# Reading a nanobody interface on a TF-B3 domain

The surface this nanobody covers is a patch of strands and adjoining loops on a TF-B3 domain-containing protein from Gossypium (cotton). It mixes acidic and basic side chains with prolines and aromatic rings.

Target sequence, possibly one domain of the protein: MTEKFKVVLDQIKKEKLRFHHSGGALPTVSSDLPVRDENGRSWKFNCKSEGGNFFSLSGTEWRSFAKSKVNPMVTLYWEEDEHVYTIRVRNF

Starting nanobody: QVQLVESGGGLVRTGGSLRLSCAASGSKGSISSMKWYRQAPGLQREWIATIGRRGKTYYASSVEGRFTGSRENEETVYLYLNNLEPEDTAVYYCEVFDYREFAFYWGQGTQVTVSS

Folding the sequences together gives this model.
Amino acid sequence: MTEKFKVVLDQIKKEKLRFHHSGGALPTVSSDLPVRDENGRSWKFNCKSEGGNFFSLSGTEWRSFAKSKVNPMVTLYWEEDEHVYTIRVRNF
Amino acid sequence: QVQLVESGGGLVRTGGSLRLSCAASGSKGSISSMKWYRQAPGLQREWIATIGRRGKTYYASSVEGRFTGSRENEETVYLYLNNLEPEDTAVYYCEVFDYREFAFYWGQGTQVTVSS
């Protein structure tokens, strides 16, 4: 499993998270990206290319996912054996 | 293009069991998780199970302990429905995501009806 980013979400990032990504497996146009959480729930985050190697996660499901305790730390992984993005949360 | 066919639905009595199947074709190895949803009349579609590419399974609390998912291969999964109750009456759908095309696919569904 490969870590793609680890970030503490503030109010701005809970609405839209912008991140750097290189390598394949992200859409070239705006698309829903399935991301599996630790309970096996699949979230459909809106994913856009922002130009260059920058991408964003946003939309209704992103906001619902990010509605957790103050300052959640989220980590996105690519799981090679499962061919899926997974996301983990550590609340403070 | 990925094509999905659900099958194995039918009419059973309360306490009965069924095995649902979902077969995908045309993926060229792009499929990861295969997911089961259901939709009862007048209700929203509900996620019920996920079967990972390597066969790891996850369940919604409403069905955990009664339903068991398994994966035969990259293109075929089963859902074993046990101890069925009338509230399990729904159309059952399989969904996949193709990471090559970045598209969701689902089939026509298979009807499960549980009588008293």

All structures and outcomes here are computed, so each change in binding is a prediction rather than a measurement. Residues are numbered sequentially along each chain, without an antibody numbering scheme. Mutations are always in the nanobody, and each mutant is built from and compared with the working design, the best so far.

## 1. F97Y and F104I

Q: In CDR3, Phe97 rests on the target's Pro34, and Phe104 on its Asp32, Pro34 and Lys44. What do F97Y and F104I do?

A: The pair is predicted to be harmless but no improvement, so the starting nanobody remains the working design. Tyr97 still meets Pro34, while Ile104 keeps Pro34 and Lys44 but lets go of Asp32. Preserving nonpolar contact with the proline may be enough.

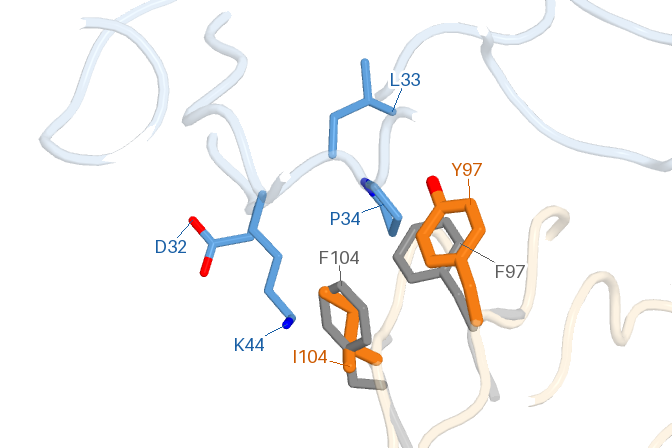
F104I and F97Y beside the target's Asp32, Pro34 and Lys44, with old side chains gray, new ones orange and target residues blue. Each close-up shows one of several predicted models, with close polar atoms joined by dashes; the text goes by what most predictions agree on, which may be fewer bonds.

## 2. S33D and E101A

Q: Ser33 in CDR1 grazes the target's Arg36, and Glu101 in CDR3 makes no lasting contact. How does a mutant with S33D and E101A fare?

A: Predicted binding is stronger, and both mutations enter the working design. Asp33 forms a salt bridge with Arg36, although it also sits near the target's like-charged Glu82. Ala101 stays out of contact. The binder's Tyr58 gains a hydrogen bond to Arg36, while its Arg54 loses a backbone bond to Glu82. The new charge pair is the likeliest benefit, though it is not tested alone.

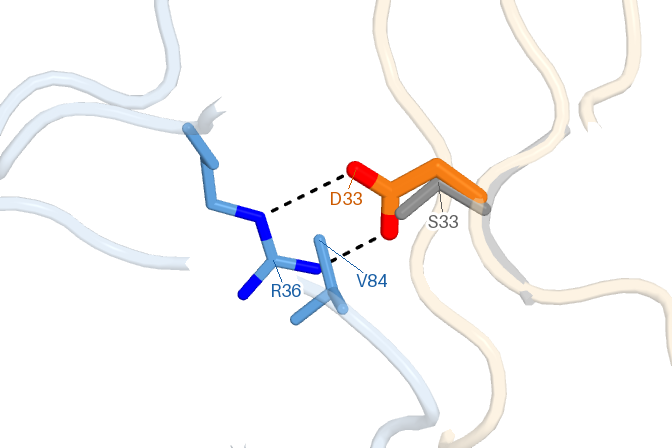
S33D with the target's Arg36 and Val84.

## 3. S32V, Y99P and F104L

Q: Ser32 in CDR1 hydrogen-bonds to the backbone of the target's His83. Tyr99 in CDR3 lies against target Trp78 and His83, and Phe104 against Asp32, Pro34 and Lys44. What follows from S32V, Y99P and F104L?

A: The combination is expected to hurt and is dropped. Val32 touches His83 but has no hydroxyl for the bond, Pro99 loses steady contact, and Leu104 retains only Lys44. Together these losses probably outweigh a new hydrogen bond from the binder's Tyr37 to Lys44.

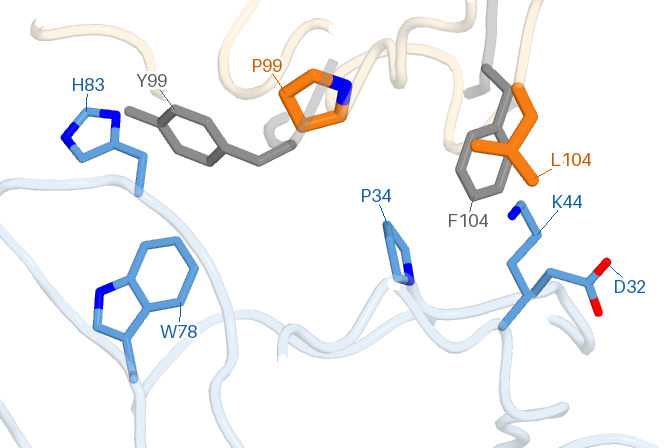
F104L and Y99P with the target's Asp32, Pro34, Lys44, Trp78 and His83.

## 4. G52T and K56R

Q: In CDR2, Gly52 only brushes the target's Arg36 and Glu82, and Lys56 has no steady partner. What is the effect of G52T and K56R?

A: This mutant is predicted to bind better and becomes the working design. The contacts do not explain why. Thr52 is still only in light contact and Arg56 finds no partner, while the binder's Arg53 loses its backbone bond to Glu82 and its Tyr58 comes away from Arg36.

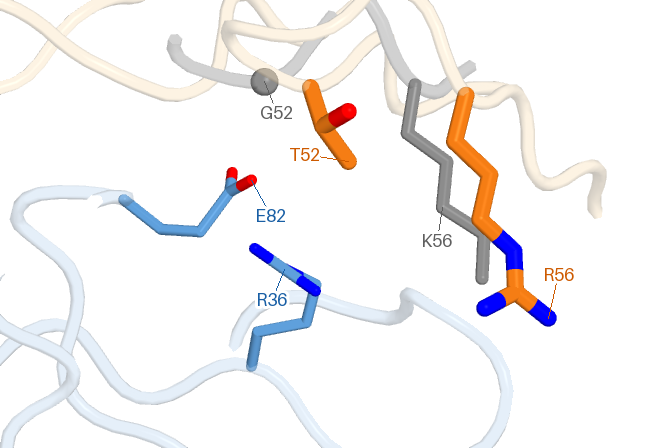
G52T and K56R with the target's Arg36 and Glu82.

## 5. R54I and F104W

Q: Arg54 in CDR2 forms a salt bridge with the target's Glu82, and Phe104 covers target Asp32, Pro34 and Lys44. How do R54I and F104W change things?

A: Predicted binding is weaker, so neither is kept. Ile54 lies against the target's Asp81 and Glu82 without a charge to pair with them, and Trp104 touches Pro34 and Lys44 but not Asp32. The binder's Thr52 gains a hydrogen bond to Glu82, which may be poor compensation for the salt bridge.

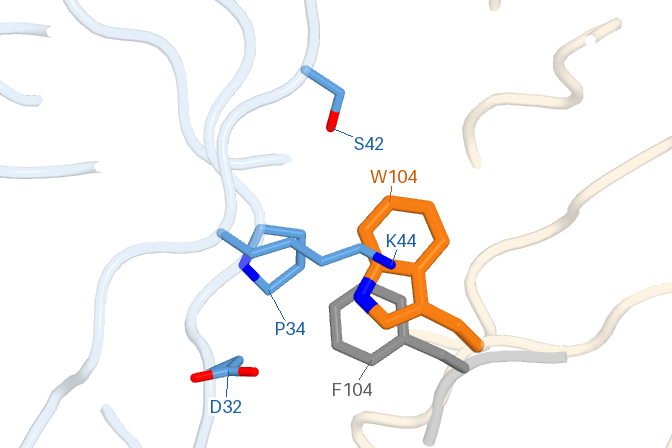
F104W with the target's Asp32, Pro34, Ser42 and Lys44.

## 6. G29A, Y99N and F104R

Q: Gly29 in CDR1 skims the target's His83, Tyr99 contacts target Trp78 and His83, and Phe104 contacts Asp32, Pro34 and Lys44. What about G29A, Y99N and F104R?

A: These are predicted to be very harmful and are discarded. Ala29 has no steady contact, and Asn99 touches Trp78 and bonds to the His83 backbone. Arg104 puts positive charge beside Lys44, and the binder's Glu95 loses its salt bridge to that lysine. Repulsion plausibly contributes, as may the removal of two aromatic rings.

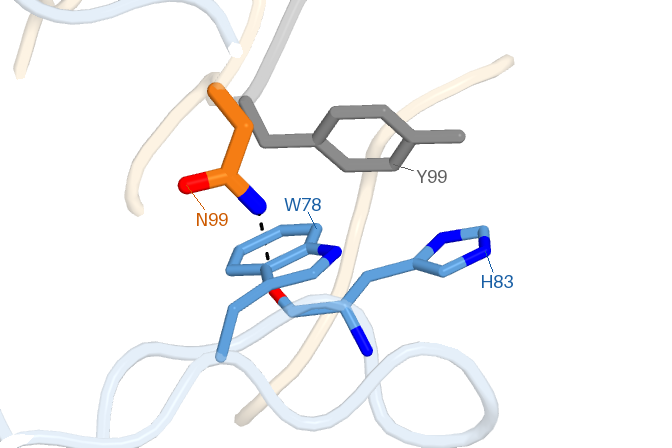
Y99N with the target's Trp78 and His83.

## 7. D33L, R53E and Y99N

Q: Asp33 pairs with the target's Arg36, Arg53 in CDR2 lightly touches target Asp81, Glu82 and His83, and Tyr99 meets Trp78 and His83. What comes of D33L, R53E and Y99N?

A: The mutant is predicted to bind far worse and is set aside. It has no reliable modelled position on the target, so new contacts cannot be read. Leucine cannot form the salt bridge, and Glu53 would bring negative charge to an acidic loop; either could matter, as could losing the tyrosine.

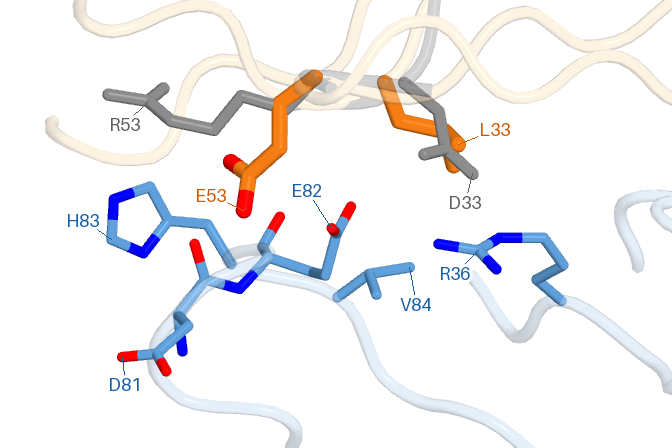
R53E and D33L overlaid on the working design's pose, with the target's Arg36, Asp81, Glu82 and His83.

## 8. D33N and R54Q

Q: Asp33 and Arg54 form salt bridges with the target's Arg36 and Glu82, respectively. What happens with the amides of D33N and R54Q?

A: Predicted binding is much weaker, and the working design stands. The placement on the target is too uncertain to assign contacts. Amides can hydrogen-bond but are neutral, which suggests that charge matters at one or both positions.

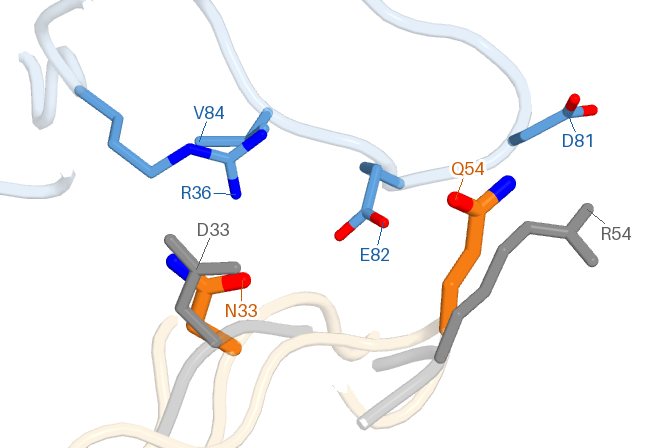
R54Q and D33N with the target's Arg36, Asp81 and Glu82.

## 9. K28T, D98T and R100K

Q: Lys28 in CDR1 and Asp98 and Arg100 in CDR3 have no steady target contacts. What do K28T, D98T and R100K bring?

A: The trio is predicted to be helpful, and all three join the working design. None of the new side chains holds the target, but the binder's Ser30 gains a hydrogen bond to target His83, and its Thr52 and the Arg53 backbone bond to Glu82. Meanwhile Arg54 loses its salt bridge to Glu82, and Tyr99 leaves His83. The benefit may come indirectly, from how the loops settle.

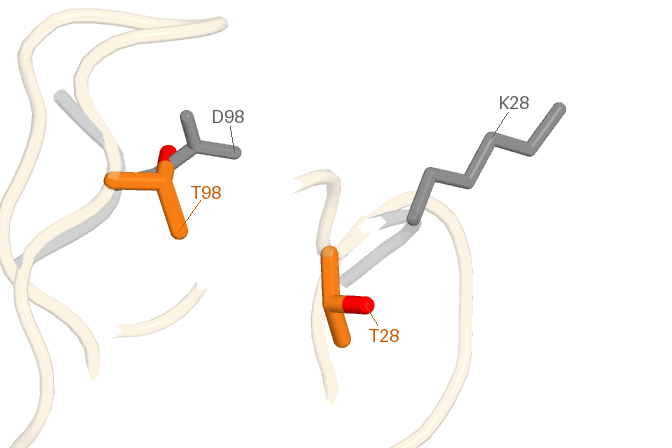
K28T and D98T, with the earlier binder overlaid on the mutant's pose and no target residue near enough to draw.

## 10. D33I and F97Y

Q: Asp33 pairs with the target's Arg36 near Glu82, and Phe97 sits on target Pro34. How does D33I with F97Y fare?

A: This pair is expected to hurt greatly and is not kept. Ile33 touches the target's Val84 instead of pairing with Arg36, and the binder's Ser30 and Ser32 each lose a hydrogen bond. Tyr97 stays on Pro34. Since F97Y appears tolerated in mutant 1, losing the aspartate is the likelier cause.

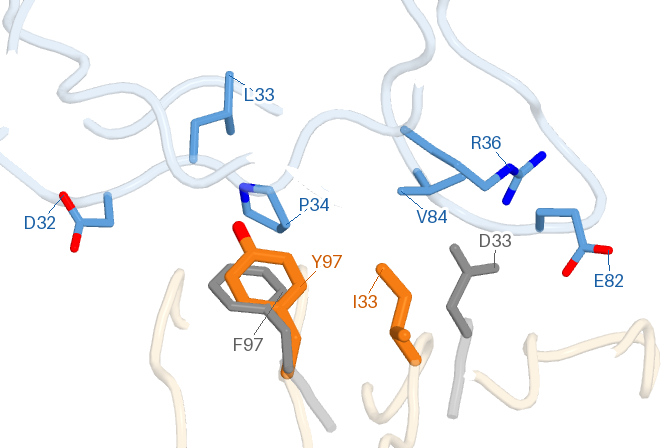
D33I and F97Y with the target's Pro34, Arg36, Glu82 and Val84.

## 11. T50N and F104W

Q: Thr50 in CDR2 hydrogen-bonds to the backbone of the target's Gly40, and Phe104 touches target Asp32, Pro34 and Lys44. What do T50N and F104W do?

A: The mutant is predicted to bind worse and is dropped. Asn50 keeps the Gly40 bond, and Trp104 bonds to the Asp32 backbone while touching Pro34 and Lys44. These contacts offer no clear explanation. Tryptophan also appears in mutant 5, so its bulk is a suspect.

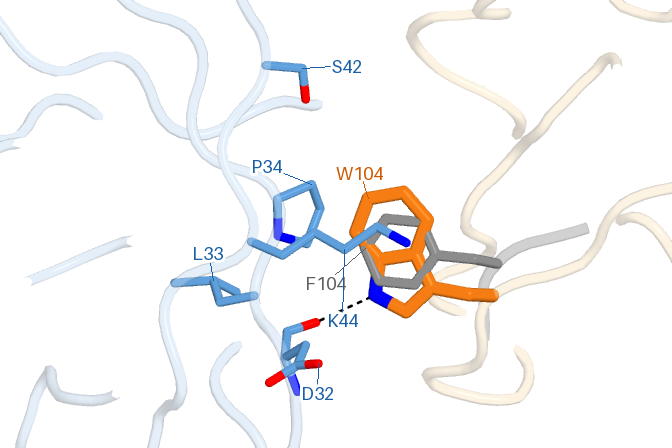
F104W with the target's Asp32, Pro34, Ser42 and Lys44.

## 12. T52Y and R54K

Q: Thr52 touches the target's Arg36 and bonds to its Glu82, while Arg54 now forms a salt bridge with target Asp81. What follows from T52Y and R54K?

A: Predicted binding is far weaker, leaving the working design unchanged. Tyr52 still touches Arg36 but bonds to the target's Gly40 backbone instead. Lys54 touches Glu82 and, despite its charge, makes no salt bridge. The binder's Lys35 and framework Trp47 lose packing against target Ser42 and Gly40, so the large ring may be shifting the interface.

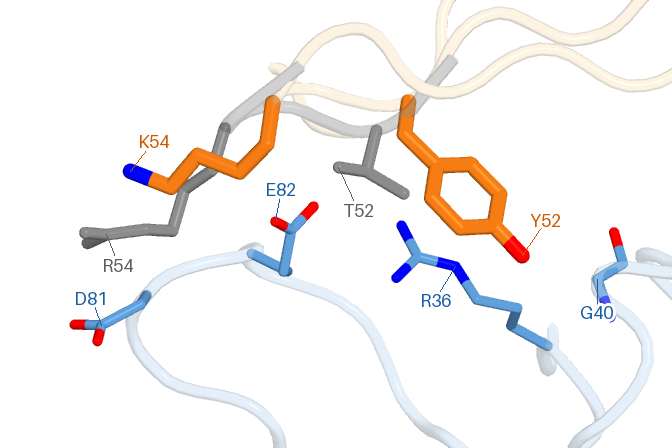
T52Y and R54K with the target's Arg36, Gly40, Asp81 and Glu82.

## 13. F97L and Y99D

Q: Phe97 rests on the target's Pro34, and Tyr99 on its Trp78. What is the effect of F97L and Y99D?

A: The pair is predicted to be very harmful and is discarded. Leu97 keeps Pro34, but Asp99 leaves Trp78 and hydrogen-bonds to the target's His83, which loses its bond to the binder's Ser30. A small charged group is probably a poor substitute for a ring against tryptophan, though the leucine may share the cost.

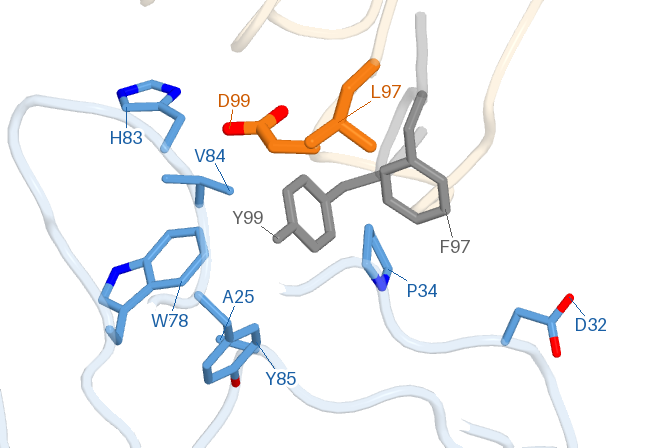
Y99D and F97L with the target's Pro34, Trp78, His83 and Tyr85.

## 14. Y58M and F102I

Q: Tyr58 in CDR2 spans the target's Arg36, Asn39 and Gly40, and Phe102 in CDR3 spans its Pro27, Ser31 and Leu33. How do Y58M and F102I fare?

A: This mutant is predicted to bind much worse, so neither mutation is kept. Met58 retains only Gly40 and Ile102 only Pro27, and the binder's Lys35 and Trp47 lose packing too. Flat rings seem to cover these patches better than aliphatic chains.

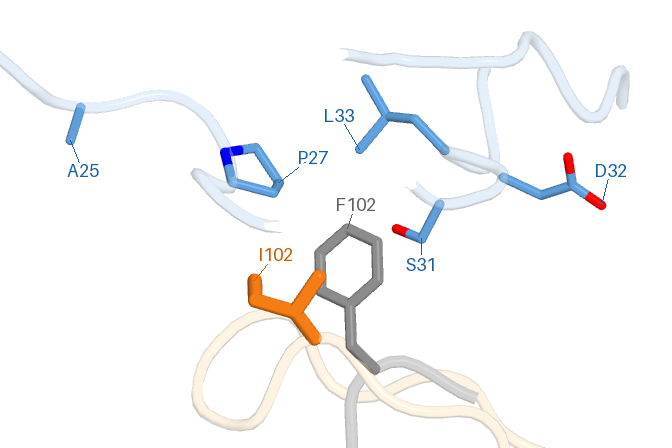
F102I with the target's Pro27, Ser31 and Leu33.

## 15. Y58D and F102M

Q: Tyr58 lies across target Arg36, Asn39 and Gly40, and Phe102 across target Pro27, Ser31 and Leu33. What about Y58D and F102M?

A: They are expected to hurt badly, and the working design stands. Asp58 hardly reaches Gly40 and forms no salt bridge with Arg36. Met102 touches Pro27 and bonds through its backbone to Ser31, but misses Leu33. The binder's Trp47 comes away from target Gly40 and Arg41. Lost coverage is again a likely reason.

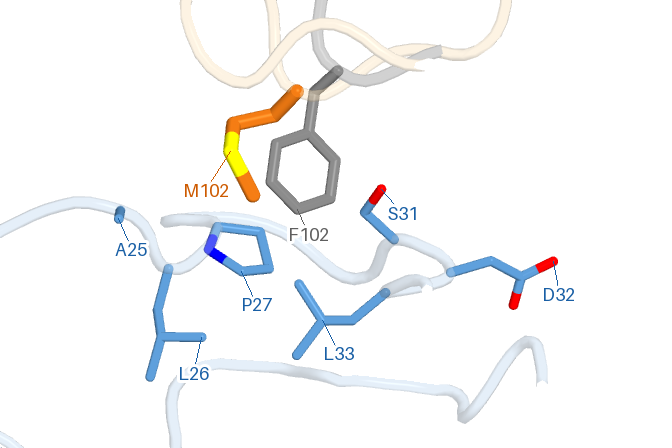
F102M with the target's Pro27, Ser31 and Leu33.

## 16. S32K, R54T and E95D

Q: Ser32 bonds to the backbone of the target's Glu82 and His83. Arg54 pairs with target Asp81, and Glu95 in CDR3 with Lys44. What comes of S32K, R54T and E95D?

A: Predicted binding is far weaker, and the mutant is set aside. No trustworthy complex emerges, so reasons are tentative: lysine may crowd the serine's site, threonine has no charge, and the shorter aspartate may not reach Lys44.

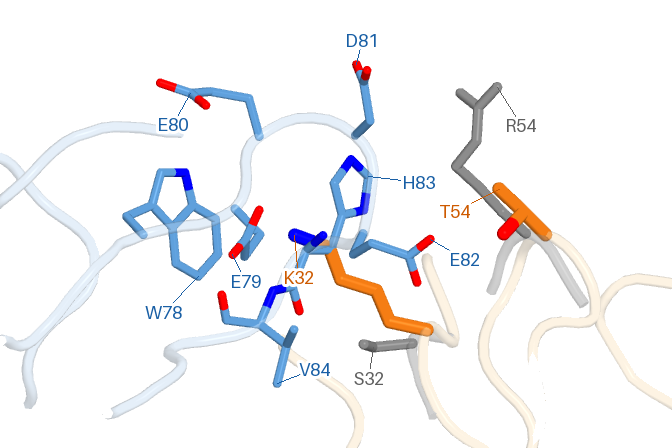
S32K and R54T overlaid on the working design's pose, with the target's Asp81, Glu82 and His83.

## 17. Y58F and Y99P

Q: Tyr58 contacts the target's Arg36, Asn39 and Gly40, and Tyr99 its Trp78. What happens with Y58F and Y99P?

A: The combination is predicted to be very harmful and is dropped. Phe58 keeps Asn39 and Gly40 but loses Arg36, while Pro99 touches Trp78 and His83. The binder's Ser30, Thr52 and Arg53 lose hydrogen bonds to target His83 or Glu82. Proline may distort CDR3, but a role for the missing Tyr58 hydroxyl cannot be excluded.

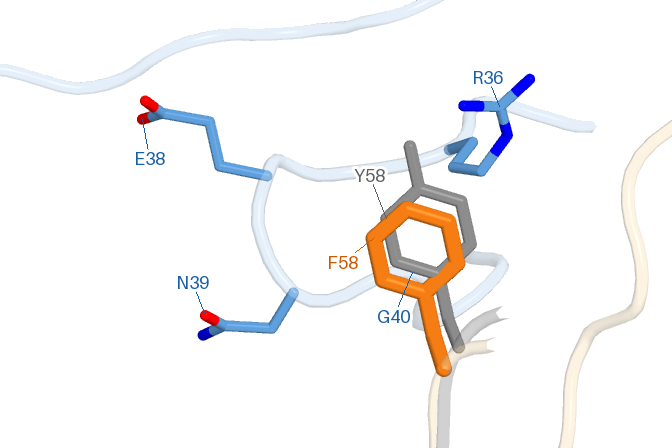
Y58F with the target's Arg36, Asn39 and Gly40.

## What this target wants

The best design is mutant 9, carrying K28T, S33D, G52T, K56R, D98T, R100K and E101A. It is predicted to bind far better than the starting nanobody, with a confidently modelled interface.

Final nanobody: QVQLVESGGGLVRTGGSLRLSCAASGSTGSISDMKWYRQAPGLQREWIATITRRGRTYYASSVEGRFTGSRENEETVYLYLNNLEPEDTAVYYCEVFTYKAFAFYWGQGTQVTVSS

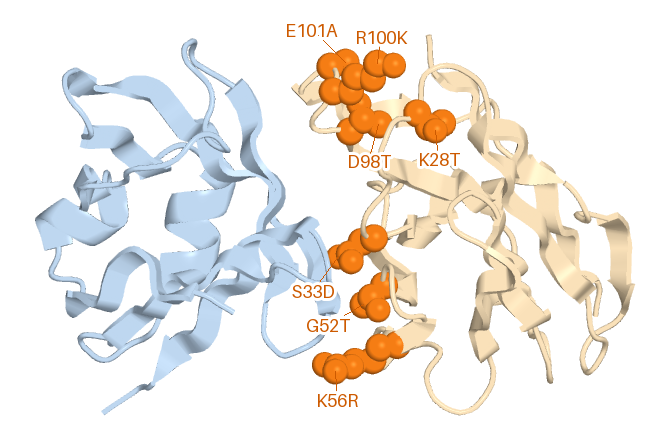
The whole final complex, with the target pale blue, the binder pale orange and side chains that differ from the start as orange spheres.

Because mutations always come in groups, the advice for any one position is an inference. The predictions favor matched charges: binder Asp33 against target Arg36, Arg54 against the Asp81–Glu82 loop, and Glu95 against Lys44. They also favor small hydroxyl side chains for hydrogen bonding, with binder Ser30, Ser32 and Thr52 at target Glu82 and His83, and Thr50 at the Gly40 backbone.

Aromatic rings supply much of the modelled packing: binder Trp47 and Tyr58 around target Gly40, Tyr99 on Trp78, Phe102 on Pro27 and Leu33, and Phe97 and Phe104 on Pro34. Tyrosine at 97 with isoleucine at 104 appears tolerated, and positions outside the interface may help indirectly.

The predictions argue against removing the binder's charges at 33 and 54, enlarging 32 or 52, replacing the rings at 58, 99 and 102, or placing arginine or tryptophan at 104 beside the target's Lys44.